A helical minibinder against a FixH family protein

The target was a FixH family protein from the bacterium Corallococcus, and the sequence used may represent a single domain of it.

Target sequence: MTKALLMGMLLWSATSLAATVGTVTSASGRIRVEVLSETTPLRRGVQTFQVRVTDATSGKPVPGVVLAVQPWMPAMNHGISEVPHVTARDPGTFDVSDADLFMPGVWELRFTLKGTVEDSATVTLKLGR

Starting binder, 81 residues: INIIIIMQQLLRQELLRQYRELQQEVQQEQEELQQEEQQQQQSQQSSQSQSQRRQRRQRRRRRLRQRQQWLQEWLRWLQQW

This is the structural model for those sequences.
């Protein structure tokens, strides 16, 4: 009986954490871009997720970055015309909202980094049926 | 060789079924939005709350138009199979 209560508490605590959806090194190789979400995998429709931008060598957050993202479907050679909203929270940490991933299939999250660095990165997602 | 043609036909039919389902989703949301607009006209309030609701409906309408454009491109792509 006591072991079942402990297992229940552990499961409750684990469900509140964001998990990594994807991680890549930027085009220059100097920056690491990580996408996190409480919903893994990301689903079709309007999604919200977090982006963490760190130095690829030191692992420290990169300050003074302006992040933009364009969701893109390579098979359709088409992107979303309404750009998702990006809000900076902490150095190197961003909230992305209004990412309308409506279609099933392969998506690319195409990131542009400006400010203290100029770089780009792409995270590939596969959305289920 | 005949197996490949049959598998491609089955895939095309599945993708057309998914297209019809997504189109129904967009159409249902458009109908819901239109009903909300009709209810707003009957209230005829000019408060700031009414202005915020109108802005939310306009954003939702723009998103639906973009989804329709995606569906049209997807249908066109399927028709090339």
């Amino acid at each position: 009986m006591t072991k079942a209560l402990l297992m229940g508490m552990l499961l409750w605590s684990a469900t509140s954490l964001a998990a990594t959806v994807g991680t890549v090194t930027s085009a220059s190789g100097r920056i690491r871009v990580e996408v996190l979400s409480e919903t893994t995998p990301l689903r079709r429709g309007v999604q919200t997720f977090q982006v963490r931008v760190t130095d690829a060598t030191s692992g420290k957050p990169v300050p003074g970055v302006v992040l933009a993202v364009q969701p893109w479907m390579p098979a359709m050679n088409h992107g979303i015309s309404e750009v998702p909203h990006v809000t900076a929270r902490d150095p190197g940490t961003f909230d992305v909202s209004d990412a309308d991933l409506f279609m099933p299939g392969v998506w690319e999250l195409r990131f542009t980094l400006k400010g203290t660095v100029e770089d780009s990165a792409t995270v590939t997602l596969k959305l289920g049926r | 060789i005949n197996i490949i043609i049959i598998m491609q036909q089955l895939l095309r039919q599945e993708l057309l079924r998914q297209y019809r389902e997504l189109q129904q989703e967009v159409q249902q949301e458009q109908e819901e939005l239109q009903q909300e607009e009709q209810q707003q006209q009957q209230s005829q309030q000019s408060s700031q709350s009414q202005s915020q609701r109108r802005q939310r409906r306009q954003r939702r309408r723009r998103r639906l138009r973009q989804r329709q454009q995606w569906l049209q491109e997807w249908l066109r792509w399927l028709q090339q199979w």

The site was made largely of loops. Its nonpolar part included target Met73, Met76, Phe102, Met103 and Trp107, alongside His78. Nearby lay the acidic Glu82, Asp98 and Asp100 and the basic Arg44 and Arg129. The binder presented two helices to this surface, with helix 2 supplying most of the contacts.

All structures and outcomes described here came from computation, not measurement, and real binding may differ. Each variant was built on the best design up to that point, called the reference, and compared with it. The first reference was the starting binder.

1. Leu22→Phe and Arg67→His, when placed in the reference, shifted predicted binding unfavorably. Binder Leu22, in helix 1, had rested against target Phe102. Arg67, in helix 2, had touched the same ring while forming a salt bridge with target Asp100. Histidine is shorter and mostly uncharged, so it would be a poor substitute in that ion pair. The variant could not be positioned reliably, however, and its new contacts were unknown.

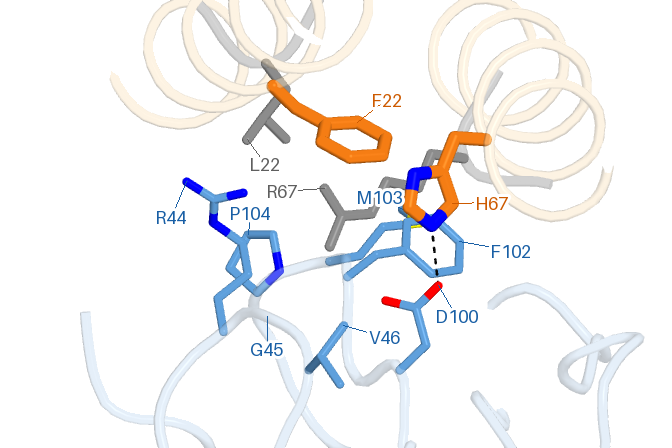
Arg67→His and Leu22→Phe near target Asp100, Phe102 and Met103, with old side chains in gray, new ones in orange and target residues in blue. Dashes in these pictures mark polar contacts in a single prediction; the discussion ignores those that don't recur across predictions.

2. Trp70→Phe and Glu73→Thr were tried in helix 2; binding held about steady in the model. Binder Trp70 had lain against target Met73, His78, Gly79, Ile80, Met103 and Trp107, and binder Glu73 against His78. Both replacements were smaller, but no dependable arrangement of the complex emerged. The tie was therefore weak evidence that the tryptophan could be spared, and the reference was retained.

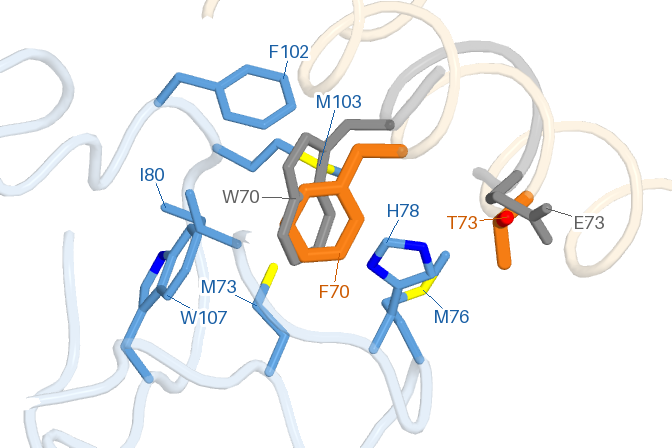
Trp70→Phe and Glu73→Thr near target Met73, His78, Met103 and Trp107.

3. The binder was altered in helix 2 by Arg62→Gln, Arg67→Glu and Leu71→Glu. Its predicted grip was loosened. The arginines had paired with target Glu82 and Asp100, respectively, and Leu71 had contacted target Phe102. The variant's placement was uncertain, but exchanging positive and nonpolar groups for neutral and negative ones plausibly suited this acidic and aromatic surface poorly.

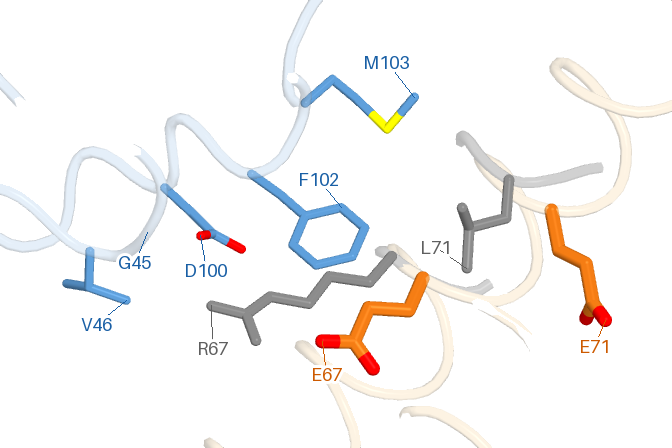
Arg67→Glu and Leu71→Glu, laid onto the earlier design's pose, near target Asp100 and Phe102.

4. The variant with Leu22→Asp, Val26→Ala and Glu73→Lys was predicted to perform worse than the reference. Binder Leu22 and Val26, a turn apart in helix 1, had both met target Phe102, while Glu73 in helix 2 had met target His78. A carboxylate and a small methyl group would offer the phenylalanine less nonpolar cover. This remained an inference, since the model settled on no clear binding mode.

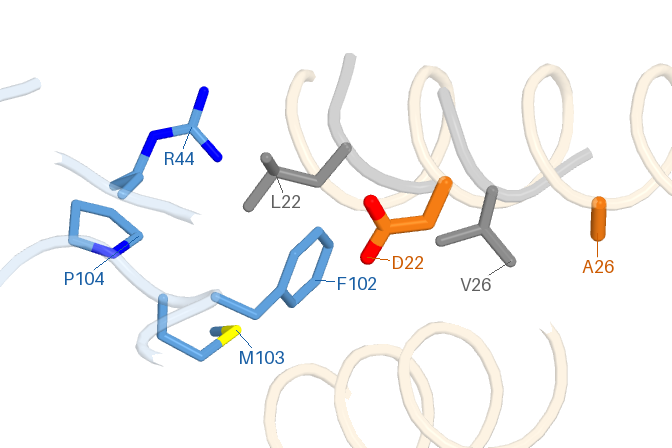
Leu22→Asp and Val26→Ala, laid onto the earlier design's pose, near target Arg44, Phe102 and Met103.

5. Introducing Glu25→Gln and Arg67→Val moved computed binding in an unfavorable direction. Binder Glu25, in helix 1, had formed a salt bridge with target Arg44, as Arg67 had with target Asp100. Neither neutral replacement could form an ion pair. That loss was a likely cause, although the modelled complex was too uncertain to show it.

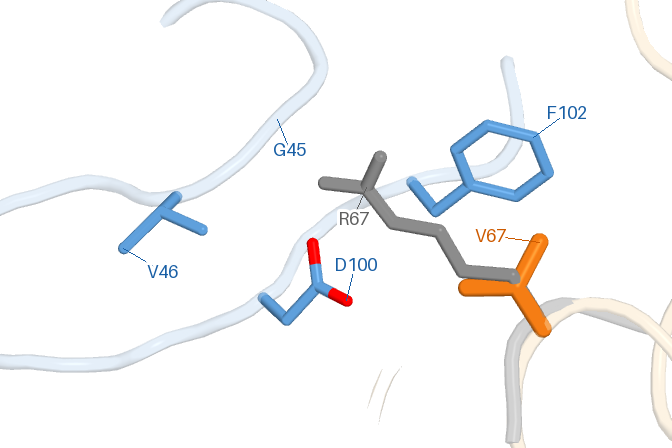
Arg67→Val, laid onto the earlier design's pose, near target Val46, Asp100 and Phe102.

6. Gln18→Leu, Ser47→Gly and Trp74→Phe were tried together; predicted binding rose. In helix 1, Gln18 had only grazed target Pro104, whereas leucine settled against both that ring and target Arg129. In helix 2, Phe74 kept the tryptophan's contacts with target Met76 and Met103, and position 47 made no lasting contact before or after. Binder Glu21 also gained a salt bridge with Arg129, and binder Gln66 a hydrogen bond to the backbone of target Glu82. Added nonpolar packing may have helped, though no mutation was tested alone. This variant became the reference.

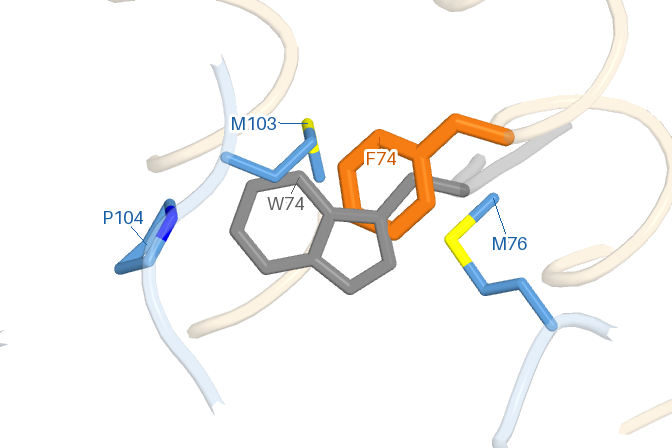
Trp74→Phe near target Met76, Met103 and Pro104.

7. The binder received Arg17→Glu, Glu25→Gln and Arg59→Gly. Its modelled hold on the target was weakened. The mutation at 17, in helix 1, removed a like charge beside target Arg129, but the glutamate scarcely reached that residue. Gln25 only brushed target Arg44 and Phe102, giving up the salt bridge, and binder Val26 lost contact with Phe102. In helix 2, Gly59 gave up a faint contact with target Asp98. The lost ion pair offered one explanation, and glycine's low helix propensity another.

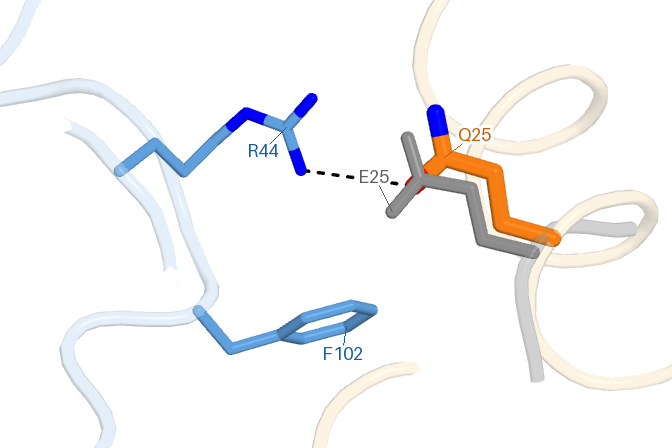
Glu25→Gln near target Arg44 and Phe102.

8. Against the target, the variant with Glu14→Ile, Arg17→Val and Phe74→Tyr was predicted to perform on par with the reference. Neither new residue in helix 1 kept steady contact with the target, so the salt bridge from Glu14 to target Arg129 vanished along with the nearby like charge of Arg17. These effects may have cancelled. Tyr74 met target Met76 and Met103 as phenylalanine had, suggesting room for a hydroxyl. The mutations were not kept.

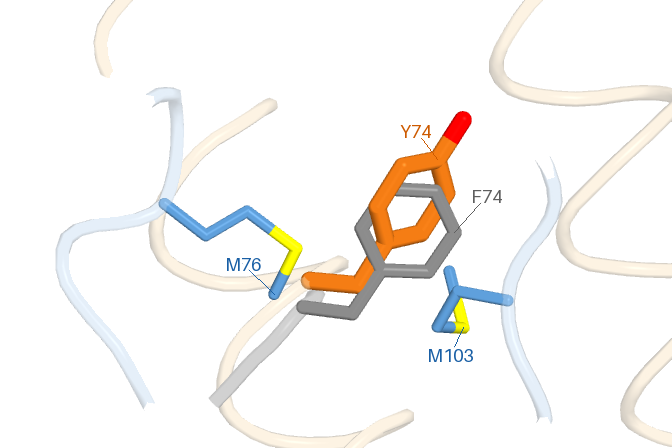
Phe74→Tyr near target Met76 and Met103.

9. Leu18→Met, Leu22→Tyr and Arg62→Glu, once in the reference, changed predicted binding for the worse. Met18 preserved the contacts with target Pro104 and Arg129. Tyr22 still touched target Met103, but left Phe102 for Arg44 and Pro104. Binder Val26 also lost Phe102, although binder Trp70 gained it. Glu62 abandoned the salt bridge with target Glu82, which now shared its charge. Either the rearranged packing or the charge reversal could have been responsible.

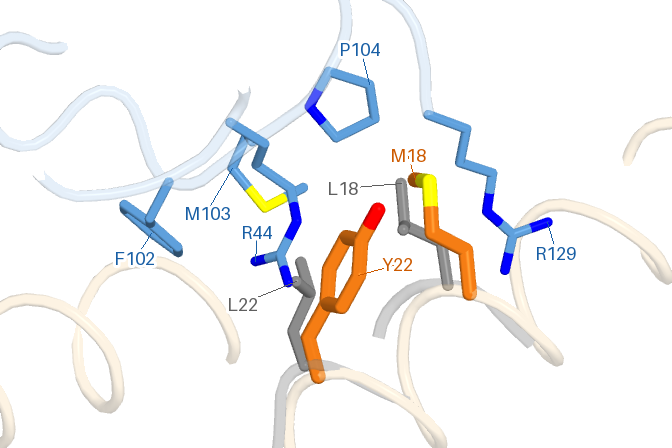
Leu22→Tyr and Leu18→Met near target Arg44, Phe102, Pro104 and Arg129.

10. Arg63→Ile and Glu73→Ile were tried in helix 2; binding rose sharply in the model. Ile63 kept the contact with target Val46 and dropped that with Asp100, while Ile73 lay against target His78 as the glutamate had. Elsewhere, binder Arg59 formed a salt bridge with target Asp98, Gln69 a hydrogen bond with target Ser81, and Trp70 a contact with target Phe102. Nonpolar side chains are cheaper to bury than charged ones, which may have let the helix seat better. The two mutations shared the credit and passed into the new reference.

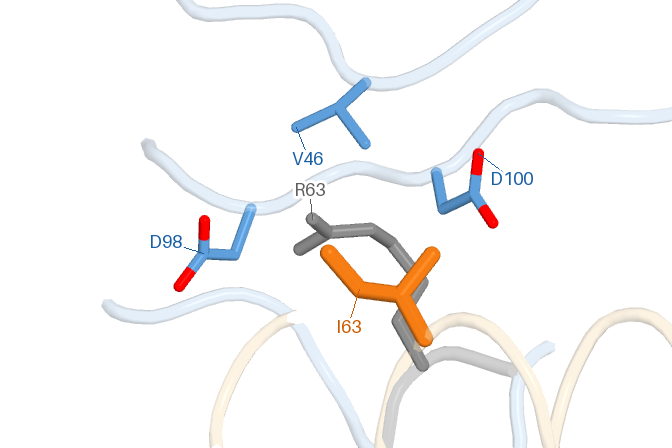
Arg63→Ile near target Val46, Asp98 and Asp100.

11. The binder was modified by Glu14→Gln and Arg67→Asn. Its predicted grip was greatly loosened. Position 14 lost only a marginal contact with target Arg129. Asn67 still touched target Phe102, but offered Asp100 a neutral hydrogen bond in place of a salt bridge. Hydrogen bonds from binder Gln69 to target Ser81 and from binder Trp77 to the backbone of target Ala75 also disappeared. The arginine seemed the more important loss, in keeping with its earlier replacements.

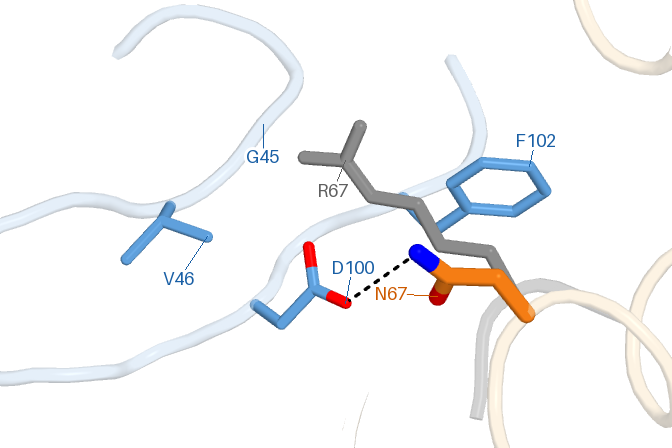
Arg67→Asn near target Val46, Asp100 and Phe102.

12. The variant with Glu14→Asp, Glu21→Asp and Gln66→Asn was computed to outperform the reference. Each side chain was shortened by one methylene group. In helix 1, Asp14 formed a salt bridge with target Arg129, while Asp21 relinquished the one Glu21 had made. In helix 2, Gln66 had touched target Ile80 and bonded to the backbone of Ser81 and Glu82; Asn66 instead hydrogen-bonded to target Asp100. These exchanges did not clearly account for the gain. All three mutations entered the reference.

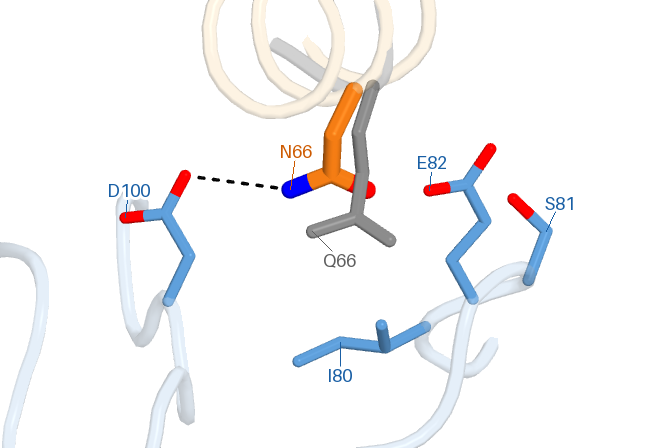
Gln66→Asn near target Ile80, Ser81, Glu82 and Asp100.

13. Placing Leu10→Gln, Arg12→Lys and Arg65→Glu in the reference had an unfavorable effect on predicted binding. Positions 10 and 12, in helix 1, had no regular target partner in either form. Arg65, in helix 2, had just reached target Glu82, and the glutamate did not. Binder Asp14 lost its salt bridge with target Arg129, and Asn66 switched from target Asp100 to Glu82. New contacts from binder Trp70 to target Ile80 and Trp77 to target Ala75 evidently did not compensate. Extra negative charge near Glu82 may have contributed.

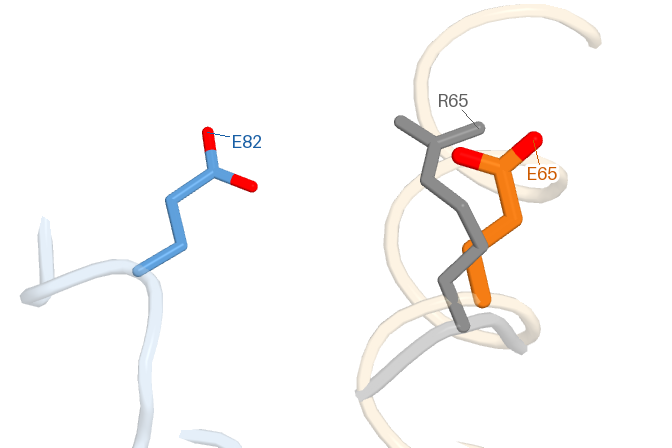
Arg65→Glu near target Glu82.

14. Ile6→Gln, Gln8→Arg and Trp77→Leu were tried; modelled binding stayed about level. Positions 6 and 8, in helix 1, remained outside the interface. Leu77, near the end of helix 2, still touched target Met76 but lacked the indole NH that had bonded to the backbone of target Ala75. Binder Asn66 lost its hydrogen bond to target Asp100, Arg67 its packing there, and Gln69 its bond to target Ser81. These interactions appeared dispensable in this setting, and the reference stood.

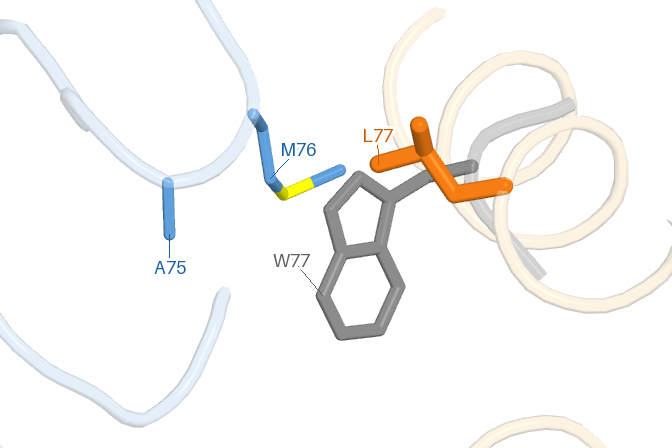
Trp77→Leu near target Ala75 and Met76.

15. The binder was changed by Leu22→Met, Arg67→Tyr and Trp77→Ile. Its expected hold on the target was much weakened. Leu22 had contacted target Phe102, Met103 and Pro104, Arg67 had engaged Asp100 and Phe102, and Trp77 had met Ala75 and Met76. No trustworthy complex was obtained for comparison. Since leucine had been tolerated at 77, suspicion fell more on the other positions, especially the loss of charge at 67.

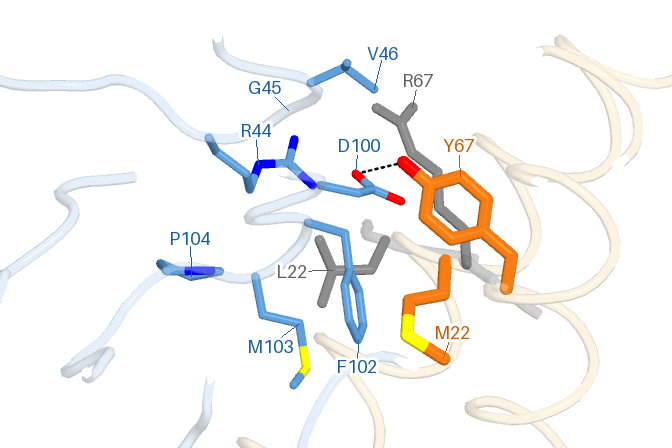
Arg67→Tyr and Leu22→Met near target Asp100, Phe102, Met103 and Pro104.

16. The variant with Tyr19→His and Asn66→Ser roughly matched the reference in predicted binding. Position 19, in helix 1, made no stable target contact either way. Ser66 traded the hydrogen bond with target Asp100 for bonds to Ser81 and the backbone of Glu82, against which it also rested. Binder Trp70 gained target Ile80, while binder Ile73 lost target Met76. A short polar residue at 66 apparently had a choice of comparable partners. Neither mutation was adopted.

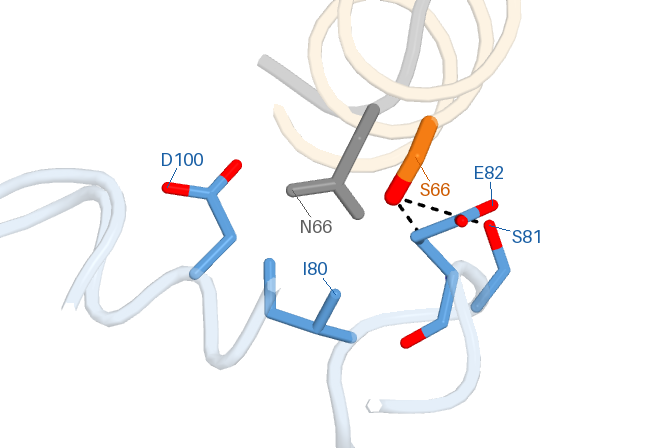
Asn66→Ser near target Ser81, Glu82 and Asp100.

17. Leu18→Phe and Phe74→Met, when introduced into the reference, shifted computed binding unfavorably. Phe18 still met target Pro104 and Arg129, and Met74 still met target Met76 and Met103, so the contacts did not explain the decline. A bulkier ring at 18 or a flexible chain in place of the ring at 74 may have fitted less well.

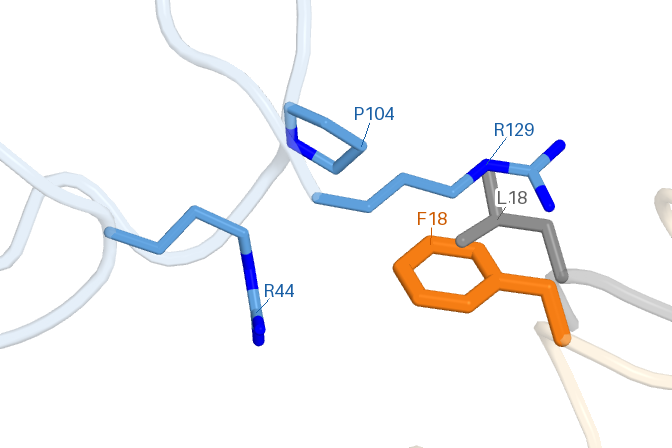
Leu18→Phe near target Arg44, Pro104 and Arg129.

The best design was variant 12, which carried Glu14→Asp, Gln18→Leu, Glu21→Asp, Ser47→Gly, Arg63→Ile, Gln66→Asn, Glu73→Ile and Trp74→Phe. Its predicted binding was far better than that of the starting binder, and its interface was modelled with confidence.

Final sequence: INIIIIMQQLLRQDLLRLYRDLQQEVQQEQEELQQEEQQQQQSQQSGQSQSQRRQRRQRRRRILRNRQQWLQIFLRWLQQW

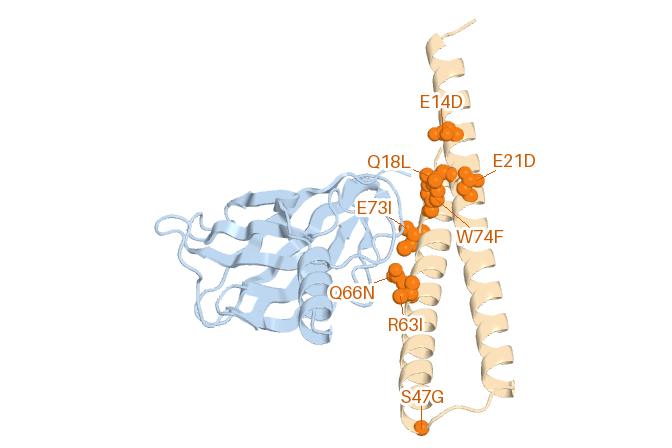
The whole final complex, with the target in pale blue, the binder in pale orange and the side chains that differ from the start as orange spheres.

Because mutations always came in groups, the preferences at single positions were inferred. The predictions favored a nonpolar core in which binder Leu22, Val26 and Leu71 covered target Phe102 and Trp70 spanned the surface around target Met73, His78, Met103 and Trp107. They also favored leucine at binder position 18 against target Pro104, isoleucines at 63 and 73 against target Val46 and His78, and phenylalanine or tyrosine at 74 against target Met76 and Met103.

Around this core, the predictions favored complementary charges: binder Arg59, Arg62 and Arg67 opposite target Asp98, Glu82 and Asp100, and binder Glu25 and Asp14 opposite target Arg44 and Arg129. Asparagine or serine served at binder position 66, and tryptophan or leucine at 77. Every variant that replaced binder Arg67, Leu22, Glu25 or Arg62 was predicted to bind less well. Those replacements, and acidic residues facing target Glu82, Asp100 or Phe102, were the changes the predictions most consistently argued against.